# Minibinder mutations against a polymerase beta nucleotidyltransferase domain

The target is a polymerase beta nucleotidyltransferase domain-containing protein from Chloroflexota.

Target sequence: MSHHISPEQLARYRETHRKRREARARALAARREQAWAEARKAARLLKEEFGAQRVVLFGSLVREGGRFFDERSDIDLAVWGMGWRDLLRAWSRLNASPFTFAFDVMLIEDARPSLRERIEHEGVNL

Starting binder: MADIDSLVEIAFTAYEPRLTGEAPAYAADRIPTKDLVRALEKAKKVLPEEEADRILEQLSKDKELSDAVAKTDDPEEVKKAIRKFLERLSQ

Computed backbone of the complex, before any changes:
């Protein structure tokens, strides 16, 4: 029954789907690279202007090589040595120009023990 | 000073995205800063700024509240935990 489908038609169909998967994979990889660049810039800002002693990137950008980091994902940062007022100012700063990703910034003392352990184990010091 | 029922409702807005499924998967472990800011802006409409700021800071750090909220997705249980937190602050 499928013998009426030409090998050329089948090959073209497979090639089209492969190209779309590859294009999407490249776009997501490029977005992850941009997210890392902005995260490093954000960490510098947090240390230099807001008193952060340590900044750790965690969440979907880090887990499993960023496999689940997509167009809706926040860049998640944990910080040591910042106070509450600095957190509010820093968050506002990082979620405005020239940054293009949404950031969520957390004081490490506000993380529940299980999240703190994951951050220490899986997170990346910036 | 605003009454306690009003403050419970204001503080509850910090947890709404988690309870409606709009928050990221790890939101059960903490309150995203954007949600704390939103609740803080509401609190400033009914409290002096310094008091609103202190309440929301204490809310973000209270372990008993955090533990109680982590155990449930029921809004009424979350509000009950918030009320207990506010009652502890007023002592």
């Amino acid at each position: 029954m499928s013998h009426h489908i030409s090998p050329e038609q089948l090959a073209r169909y497979r090639e089209t789907h492969r190209k779309r998967r590859e294009a999407r994979a490249r776009a997501l990889a490029a977005r992850r690279e941009q997210a890392w660049a902005e995260a490093r810039k954000a960490a510098r800002l947090l240390k230099e202007e807001f008193g952060a002693q340590r900044v750790v990137l965690f969440g979907s950008l880090v887990r499993e090589g960023g496999r689940f980091f997509d167009e809706r994902s926040d860049i998640d940062l944990a910080v040591w040595g910042m106070g509450w007022r600095d957190l509010l100012r820093a968050w506002s700063r990082l979620n405005a120009s020239p940054f293009t990703f949404a950031f969520d910034v957390m004081l490490i003392e506000d993380a529940r023990p299980s999240l703190r352990e994951r951050i220490e184990h899986e997170g990346v010091n910036l | 000073m605003a009454d306690i029922d009003s403050l419970v409702e204001i503080a509850f807005t910090a947890y709404e995205p988690r309870l409606t499924g709009e928050a990221p998967a790890y939101a059960a472990d903490r309150i995203p800063t954007k949600d704390l800011v939103r609740a803080l802006e509401k609190a400033k409409k009914v409290l002096p700024e310094e008091e609103a700021d202190r309440i929301l800071e204490q809310l973000s750090k209270d372990k008993e509240l955090s533990d109680a909220v982590a155990k449930t997705d029921d809004p009424e249980e979350v509000k009950k935990a918030i009320r207990k937190f506010l009652e502890r602050l007023s002592q």

All structures and changes in binding here come from computation, not experiment.

## The target's tryptophans

Problem: Characterise the predicted binding outcome of K34F, in the binder's helix 3.

Solution: Greatly impaired binding is predicted. K34 lies against the target's W91. An aromatic ring might seem a natural partner for tryptophan, but the mutant cannot be placed reliably on the target. Perhaps the site needs lysine's slender, flexible chain or its charge.

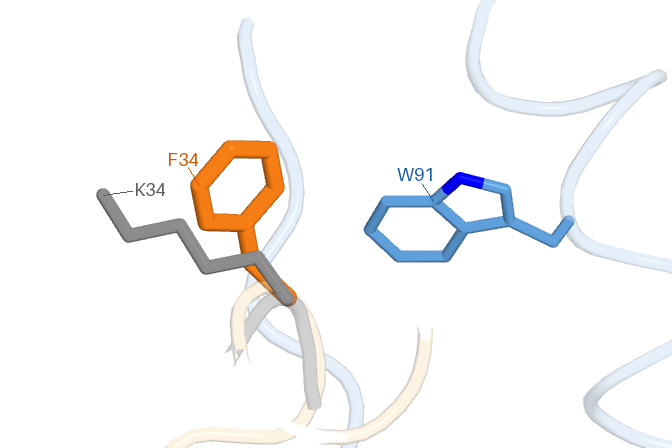
K34F beside the target's W91, with the old side chain gray, the new one orange and target residues blue. In every panel, a dashed line is a polar contact in that particular model; the text goes by what most predictions agree on, which may be fewer bonds.

Problem: Suppose L56F were present in helix 4. Would the binder be predicted to bind less well?

Solution: No, the model has it binding better. Both leucine and phenylalanine pack against the target's W84, and the broader ring probably covers that tryptophan more fully. The gain comes even though the binder's T33 loses touch with the target's L87. This mutant becomes the parent, the design on which further mutations are made.

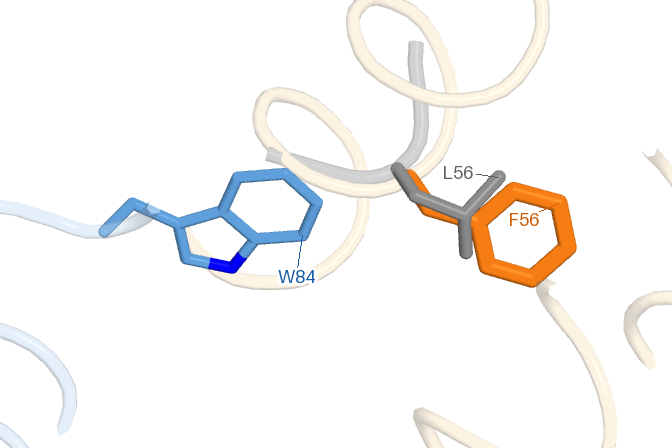
L56F with the target's W84.

Problem: True or false: with F56M/D67A, in helices 4 and 5, the binder is predicted to bind less well than the parent.

Solution: True, computed binding is weaker. M56 still meets the target's W84, though without a ring. Alanine cannot keep D67's salt bridge to the target's R112, and the binder's S66 also loses a hydrogen bond to that arginine. Either mutation could be responsible, and neither is kept.

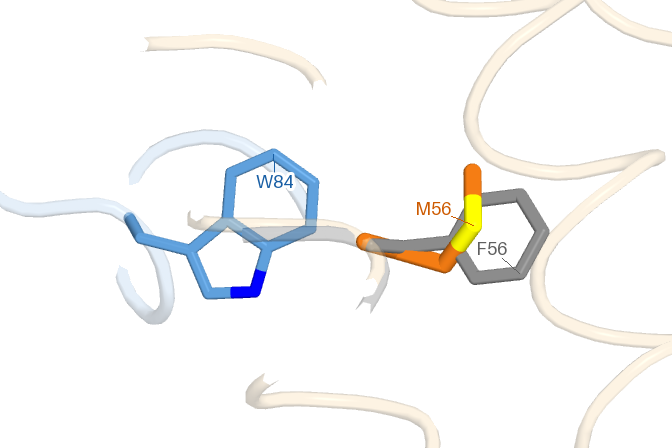
F56M with the target's W84.

## Around the target's R112 and D104

Problem: Classify the predicted effect of D29L, in helix 2, on affinity: enhancing, neutral or detrimental?

Solution: Detrimental, in the model. D29 forms salt bridges with the target's R112 and R118, packs against R112 and L115, and shares a backbone hydrogen bond with R112. Leucine retains only the packing on R112. This positively charged patch seems to prefer a carboxylate, so D29 stays.

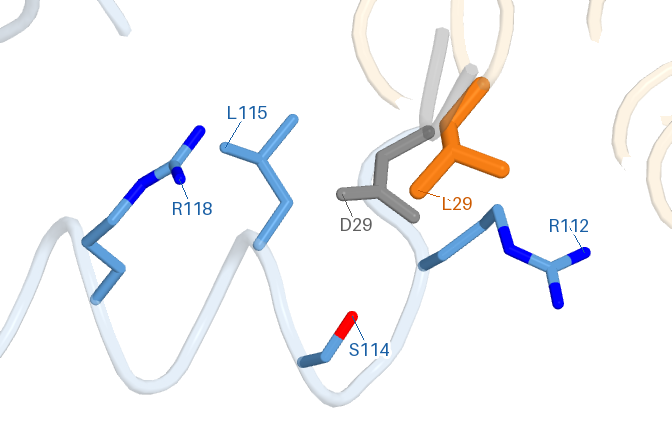
D29L among the target's R112, S114, L115 and R118.

Problem: Does T33Y/K34E, in helix 3, push the predicted affinity up or down?

Solution: Far down, with no dependable model of the complex. In the parent, both binder residues touch the target's W91, and T33 hydrogen-bonds to the target's D104 and the backbone of V105. Tyrosine may be too large for that niche, while glutamate brings negative charge near the target's aspartates. Their effects cannot be separated, and both are dropped.

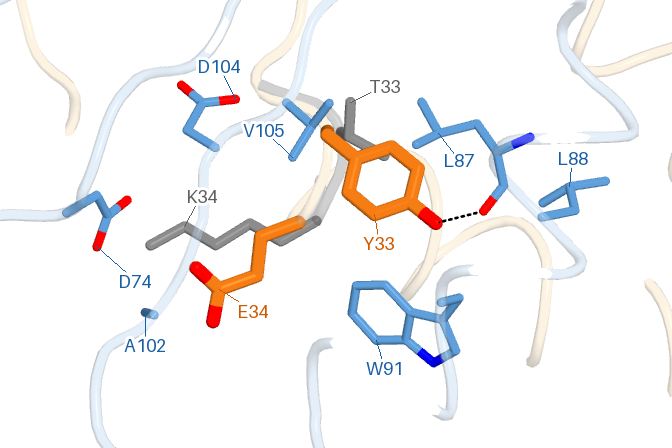
T33Y/K34E near the target's D74, W91, D104 and V105.

Problem: How would you characterise the modelled binding outcome of R30Y, in the loop after helix 2?

Solution: Modelled binding is essentially unchanged. R30 makes salt bridges with the target's D76 and D104 and packs against M106 and L115. Tyrosine preserves that packing and trades the salt bridges for a hydrogen bond and packing with D104, while the binder's T33 loses a hydrogen bond to D104. Gains and losses apparently cancel, and the parent keeps R30.

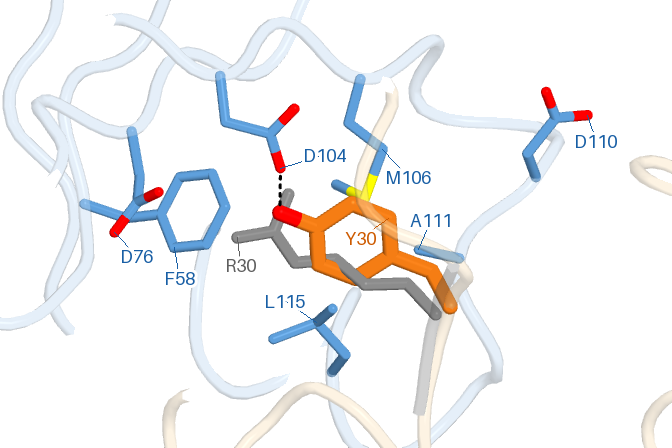
R30Y near the target's D76, D104, M106 and L115.

## The surface around the target's W84

Problem: Suppose the binder carried L40F/F56Y, in helices 3 and 4. Would it be a poorer binder in the model?

Solution: Yes, a far poorer one, with no convincing bound arrangement. The binder's L40 and F56 both rest against the target's W84. A bulkier residue at 40 and an added hydroxyl at 56 may overcrowd this hydrophobic contact, though neither is tested alone. The parent stands.

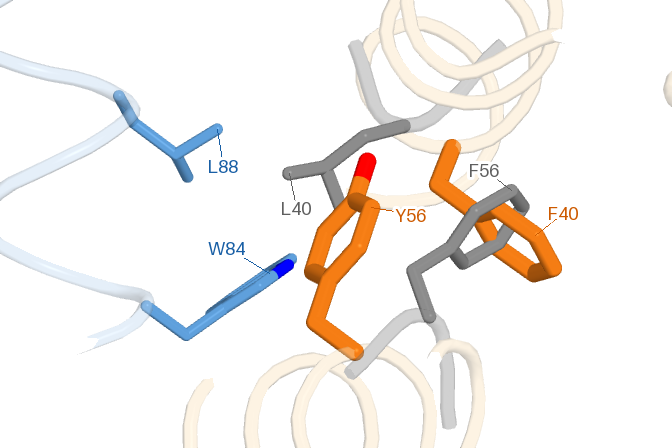
L40F/F56Y laid onto the parent's pose, beside the target's W84 and L88.

Problem: True or false: P32L/E57K/D67E, in the loop before helix 3 and in helices 4 and 5, lowers the predicted affinity.

Solution: True, and by a large margin. L32 packs against the target's D104, which proline only grazes, and K57 touches the target's W84 as glutamate does. E67 keeps its charge yet loses the salt bridge to the target's R112, and the binder's D29 slips off the target's L115. Side-chain length may matter at 67, but the lost proline or reversed charge could also contribute. None is kept.

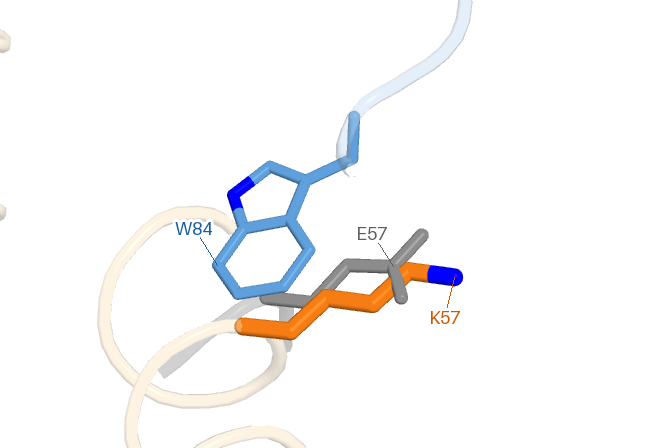
E57K with the target's W84.

Problem: Is A28I/D53N, in helices 2 and 4, computed to be enhancing, neutral or detrimental for affinity?

Solution: Enhancing. Position 28 only brushes the target's R112, before and after. D53 touches the target's W84 and forms a salt bridge with R85, whereas N53 simply packs against R85.

Elsewhere, the binder's Y26 gains a hydrogen bond to the target's D104 and packing on M106. The binder's R30 reaches the target's A111 but loses its salt bridge to D104, and the binder's S66 loses its hydrogen bonds to R112. Better seating of Y26 may explain the gain, but neither mutation can be credited alone. Both enter the parent.

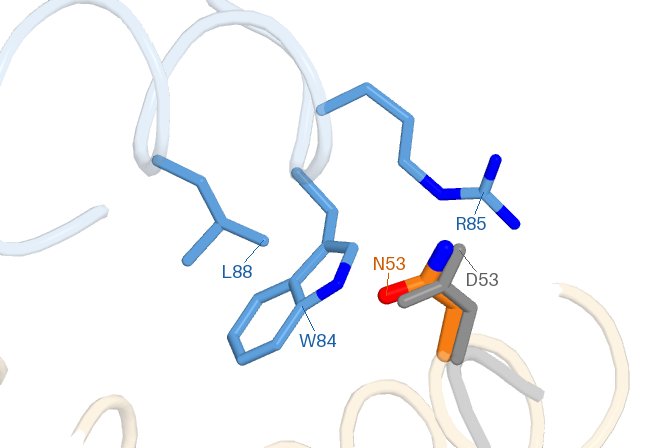
D53N beside the target's W84, R85 and L88.

Problem: In your opinion, does F56G/E57R/S60R, all in helix 4, move the expected affinity up or down?

Solution: Sharply down in the prediction, which finds no trustworthy placement. The parent's F56 and E57 lie against the target's W84, while S60 skims W84 and D110. Glycine removes the ring and tends to destabilise helices, and the new arginines may clash with or repel the target's R85. The parent is retained.

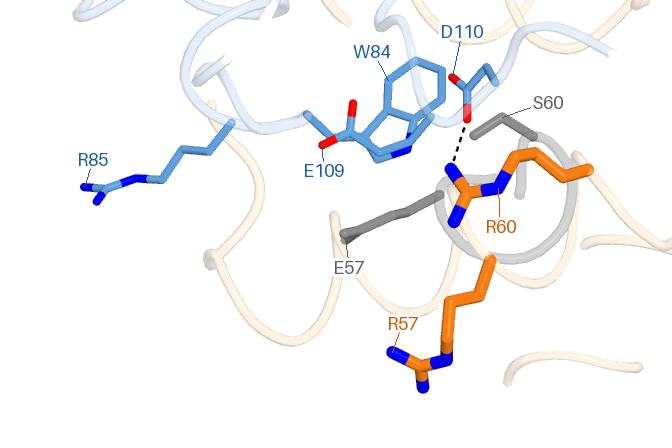
E57R and S60R near the target's W84, R85, E109 and D110.

## The binder's loop between helices 2 and 3

Problem: Characterise the predicted outcome of the loop mutation R30Y, now in a parent carrying A28I/D53N/L56F.

Solution: Predicted binding is again about the same. Here R30 packs against the target's M106 and A111. Tyrosine contacts M106, L115 and D104, hydrogen-bonding to the last. However, the binder's Y26 loses M106 and its T33 loses a hydrogen bond to D104, so contacts seem merely to be redistributed. The mutant is not adopted.

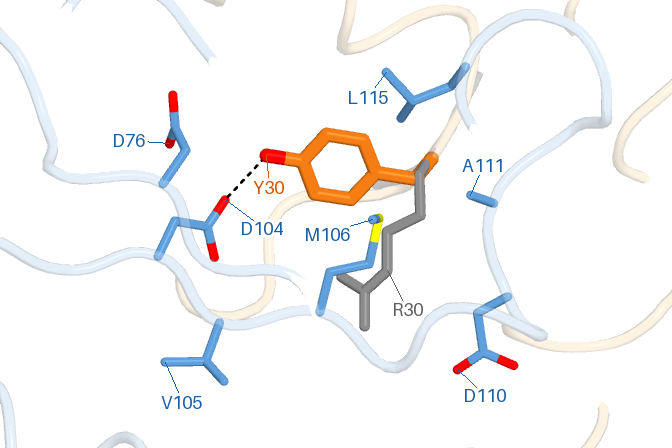
R30Y near the target's D104, M106, A111 and L115.

Problem: Suppose S6P/R30Y/K45E were present, in helix 1, the loop and helix 3. Would predicted binding suffer?

Solution: No, it is predicted to improve. Positions 6 and 45 have no lasting target contact in either form. Y30 packs against the target's M106 and D110, where arginine meets M106 and A111. The binder's T33 regains the target's L87, and its K61 now touches W84. Since R30Y alone is neutral, the other mutations may help indirectly, though the contacts do not show how. This mutant becomes the parent.

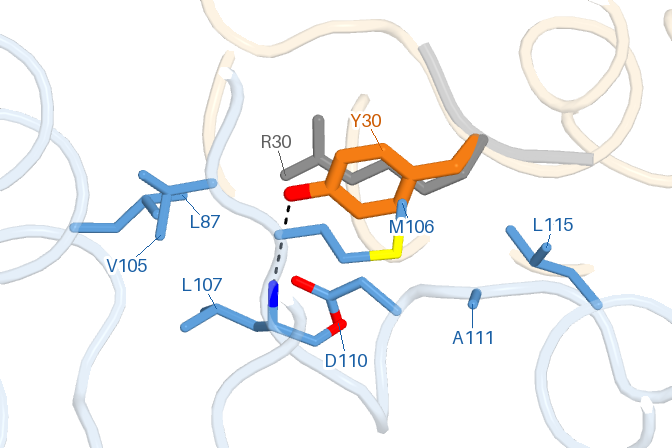
R30Y near the target's L87, M106, D110 and A111.

Problem: True or false: with Y26S/Y30R/K34R, spanning helix 2, the loop and helix 3, modelled binding falls below the parent's.

Solution: True, far below, and the binder's position becomes uncertain. Y26 packs against the target's F58, D76, M106 and L115 and hydrogen-bonds to D76 and D104, a reach serine cannot match. Y30 covers the target's M106 and D110, and K34 touches W91 while forming a salt bridge with D74. Earlier parents tolerate R30, so suspicion falls on Y26S or K34R. All are discarded.

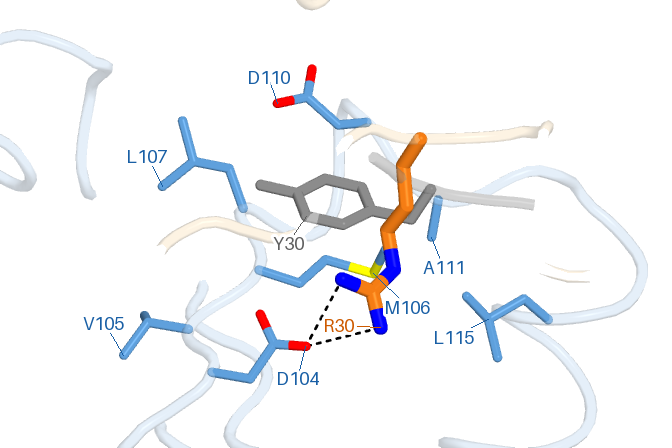
Y30R near the target's D104, M106, D110 and L115.

Problem: How would you classify the computed effect of the loop mutation Y30G on affinity: enhancing, neutral or detrimental?

Solution: Strongly detrimental, as computed. Glycine scarcely reaches the target's M106 and D110, which tyrosine packs against. The binder's N53 and K61 lose their packing on the target's R85 and W84 respectively, and its K63 comes close to the like-charged target R116. Position 30 seems to need a large side chain, to fill space or steady the loop. Y30 stays.

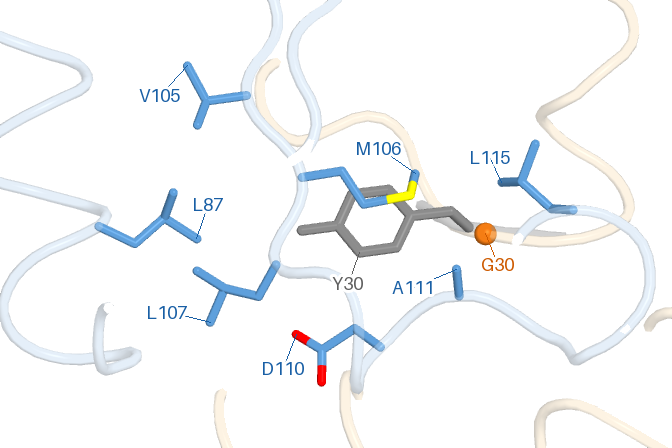
Y30G near the target's M106 and D110.

Problem: Which way does P32N/K34S, in the loop and helix 3, push the predicted affinity?

Solution: Steeply down. N32 hydrogen-bonds to the target's D74 and D104, where proline makes only a glancing contact with D104. But S34 loses lysine's salt bridge to D74 and hardly reaches W91. The binder's Y26 loses its packing on the target's D76 and its hydrogen bond to D104, and its N53 leaves the target's R85. The new hydrogen bonds apparently cannot compensate, and the parent stands.

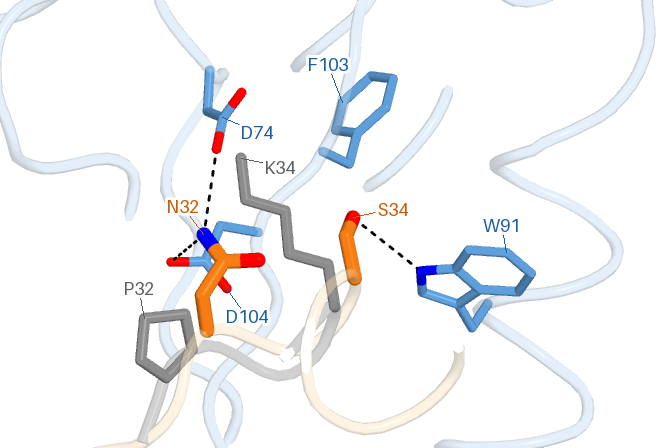
P32N/K34S among the target's D74, W91, F103 and D104.

Problem: Characterise the predicted binding outcome of P32S/V37A/K71N, in the loop and helices 3 and 5.

Solution: Predicted binding is severely impaired. Position 32 still grazes the target's D104, the smaller A37 still touches W91, and position 71 has no stable contact either way. Yet the binder's Y26 again loses its packing on D76 and hydrogen bond to D104, and its K34 loses the salt bridge to D74. Proline may hold the loop in shape, although it is never replaced alone. These mutations are dropped.

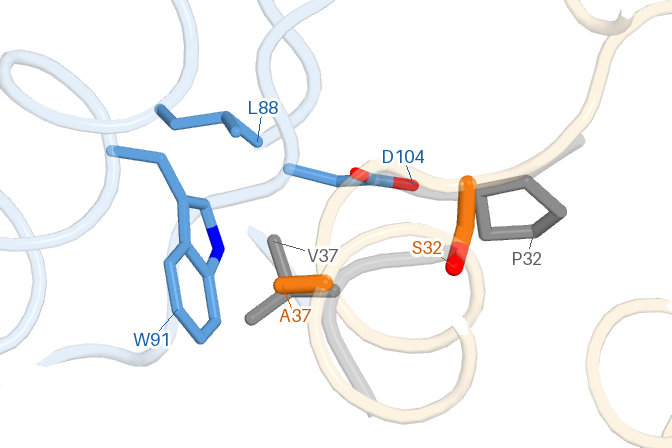
P32S and V37A near the target's L88, W91 and D104.

## What the target wants

The best design carries S6P/A28I/R30Y/K45E/D53N/L56F. It has a confidently modelled interface and is predicted to bind far better than the starting binder.

Final binder: MADIDPLVEIAFTAYEPRLTGEAPAYAIDYIPTKDLVRALEKAKEVLPEEEANRIFEQLSKDKELSDAVAKTDDPEEVKKAIRKFLERLSQ

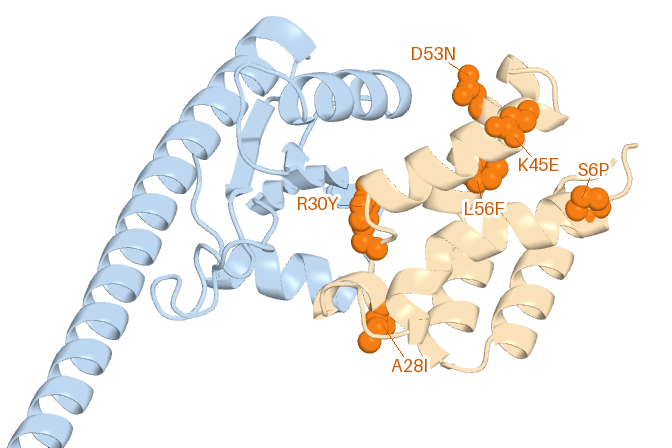
The final complex, with the target pale blue, the binder pale orange and side chains that differ from the start as orange spheres.

The predictions favor hydrophobic cover for the target's tryptophans: phenylalanine at binder position 56, alongside L36, against W84, and the binder's T33, K34 and V37 against W91. Along the target's strands, they favor the binder's Y26 and T33 for packing and hydrogen bonds around D104, and a large residue at 30 against M106. They also favor matched charges, with the binder's D29 and D67 facing the target's R112, and its K34, E50 and K61 facing the target's D74, R85 and D110 respectively.

The clearest things to avoid, according to the predictions, are phenylalanine at binder position 34, leucine at 29 and glycine at 30. Replacing the binder's Y26, P32, T33 or D67, or crowding the target's W84, also looks unfavorable, though that evidence comes only from combined mutations.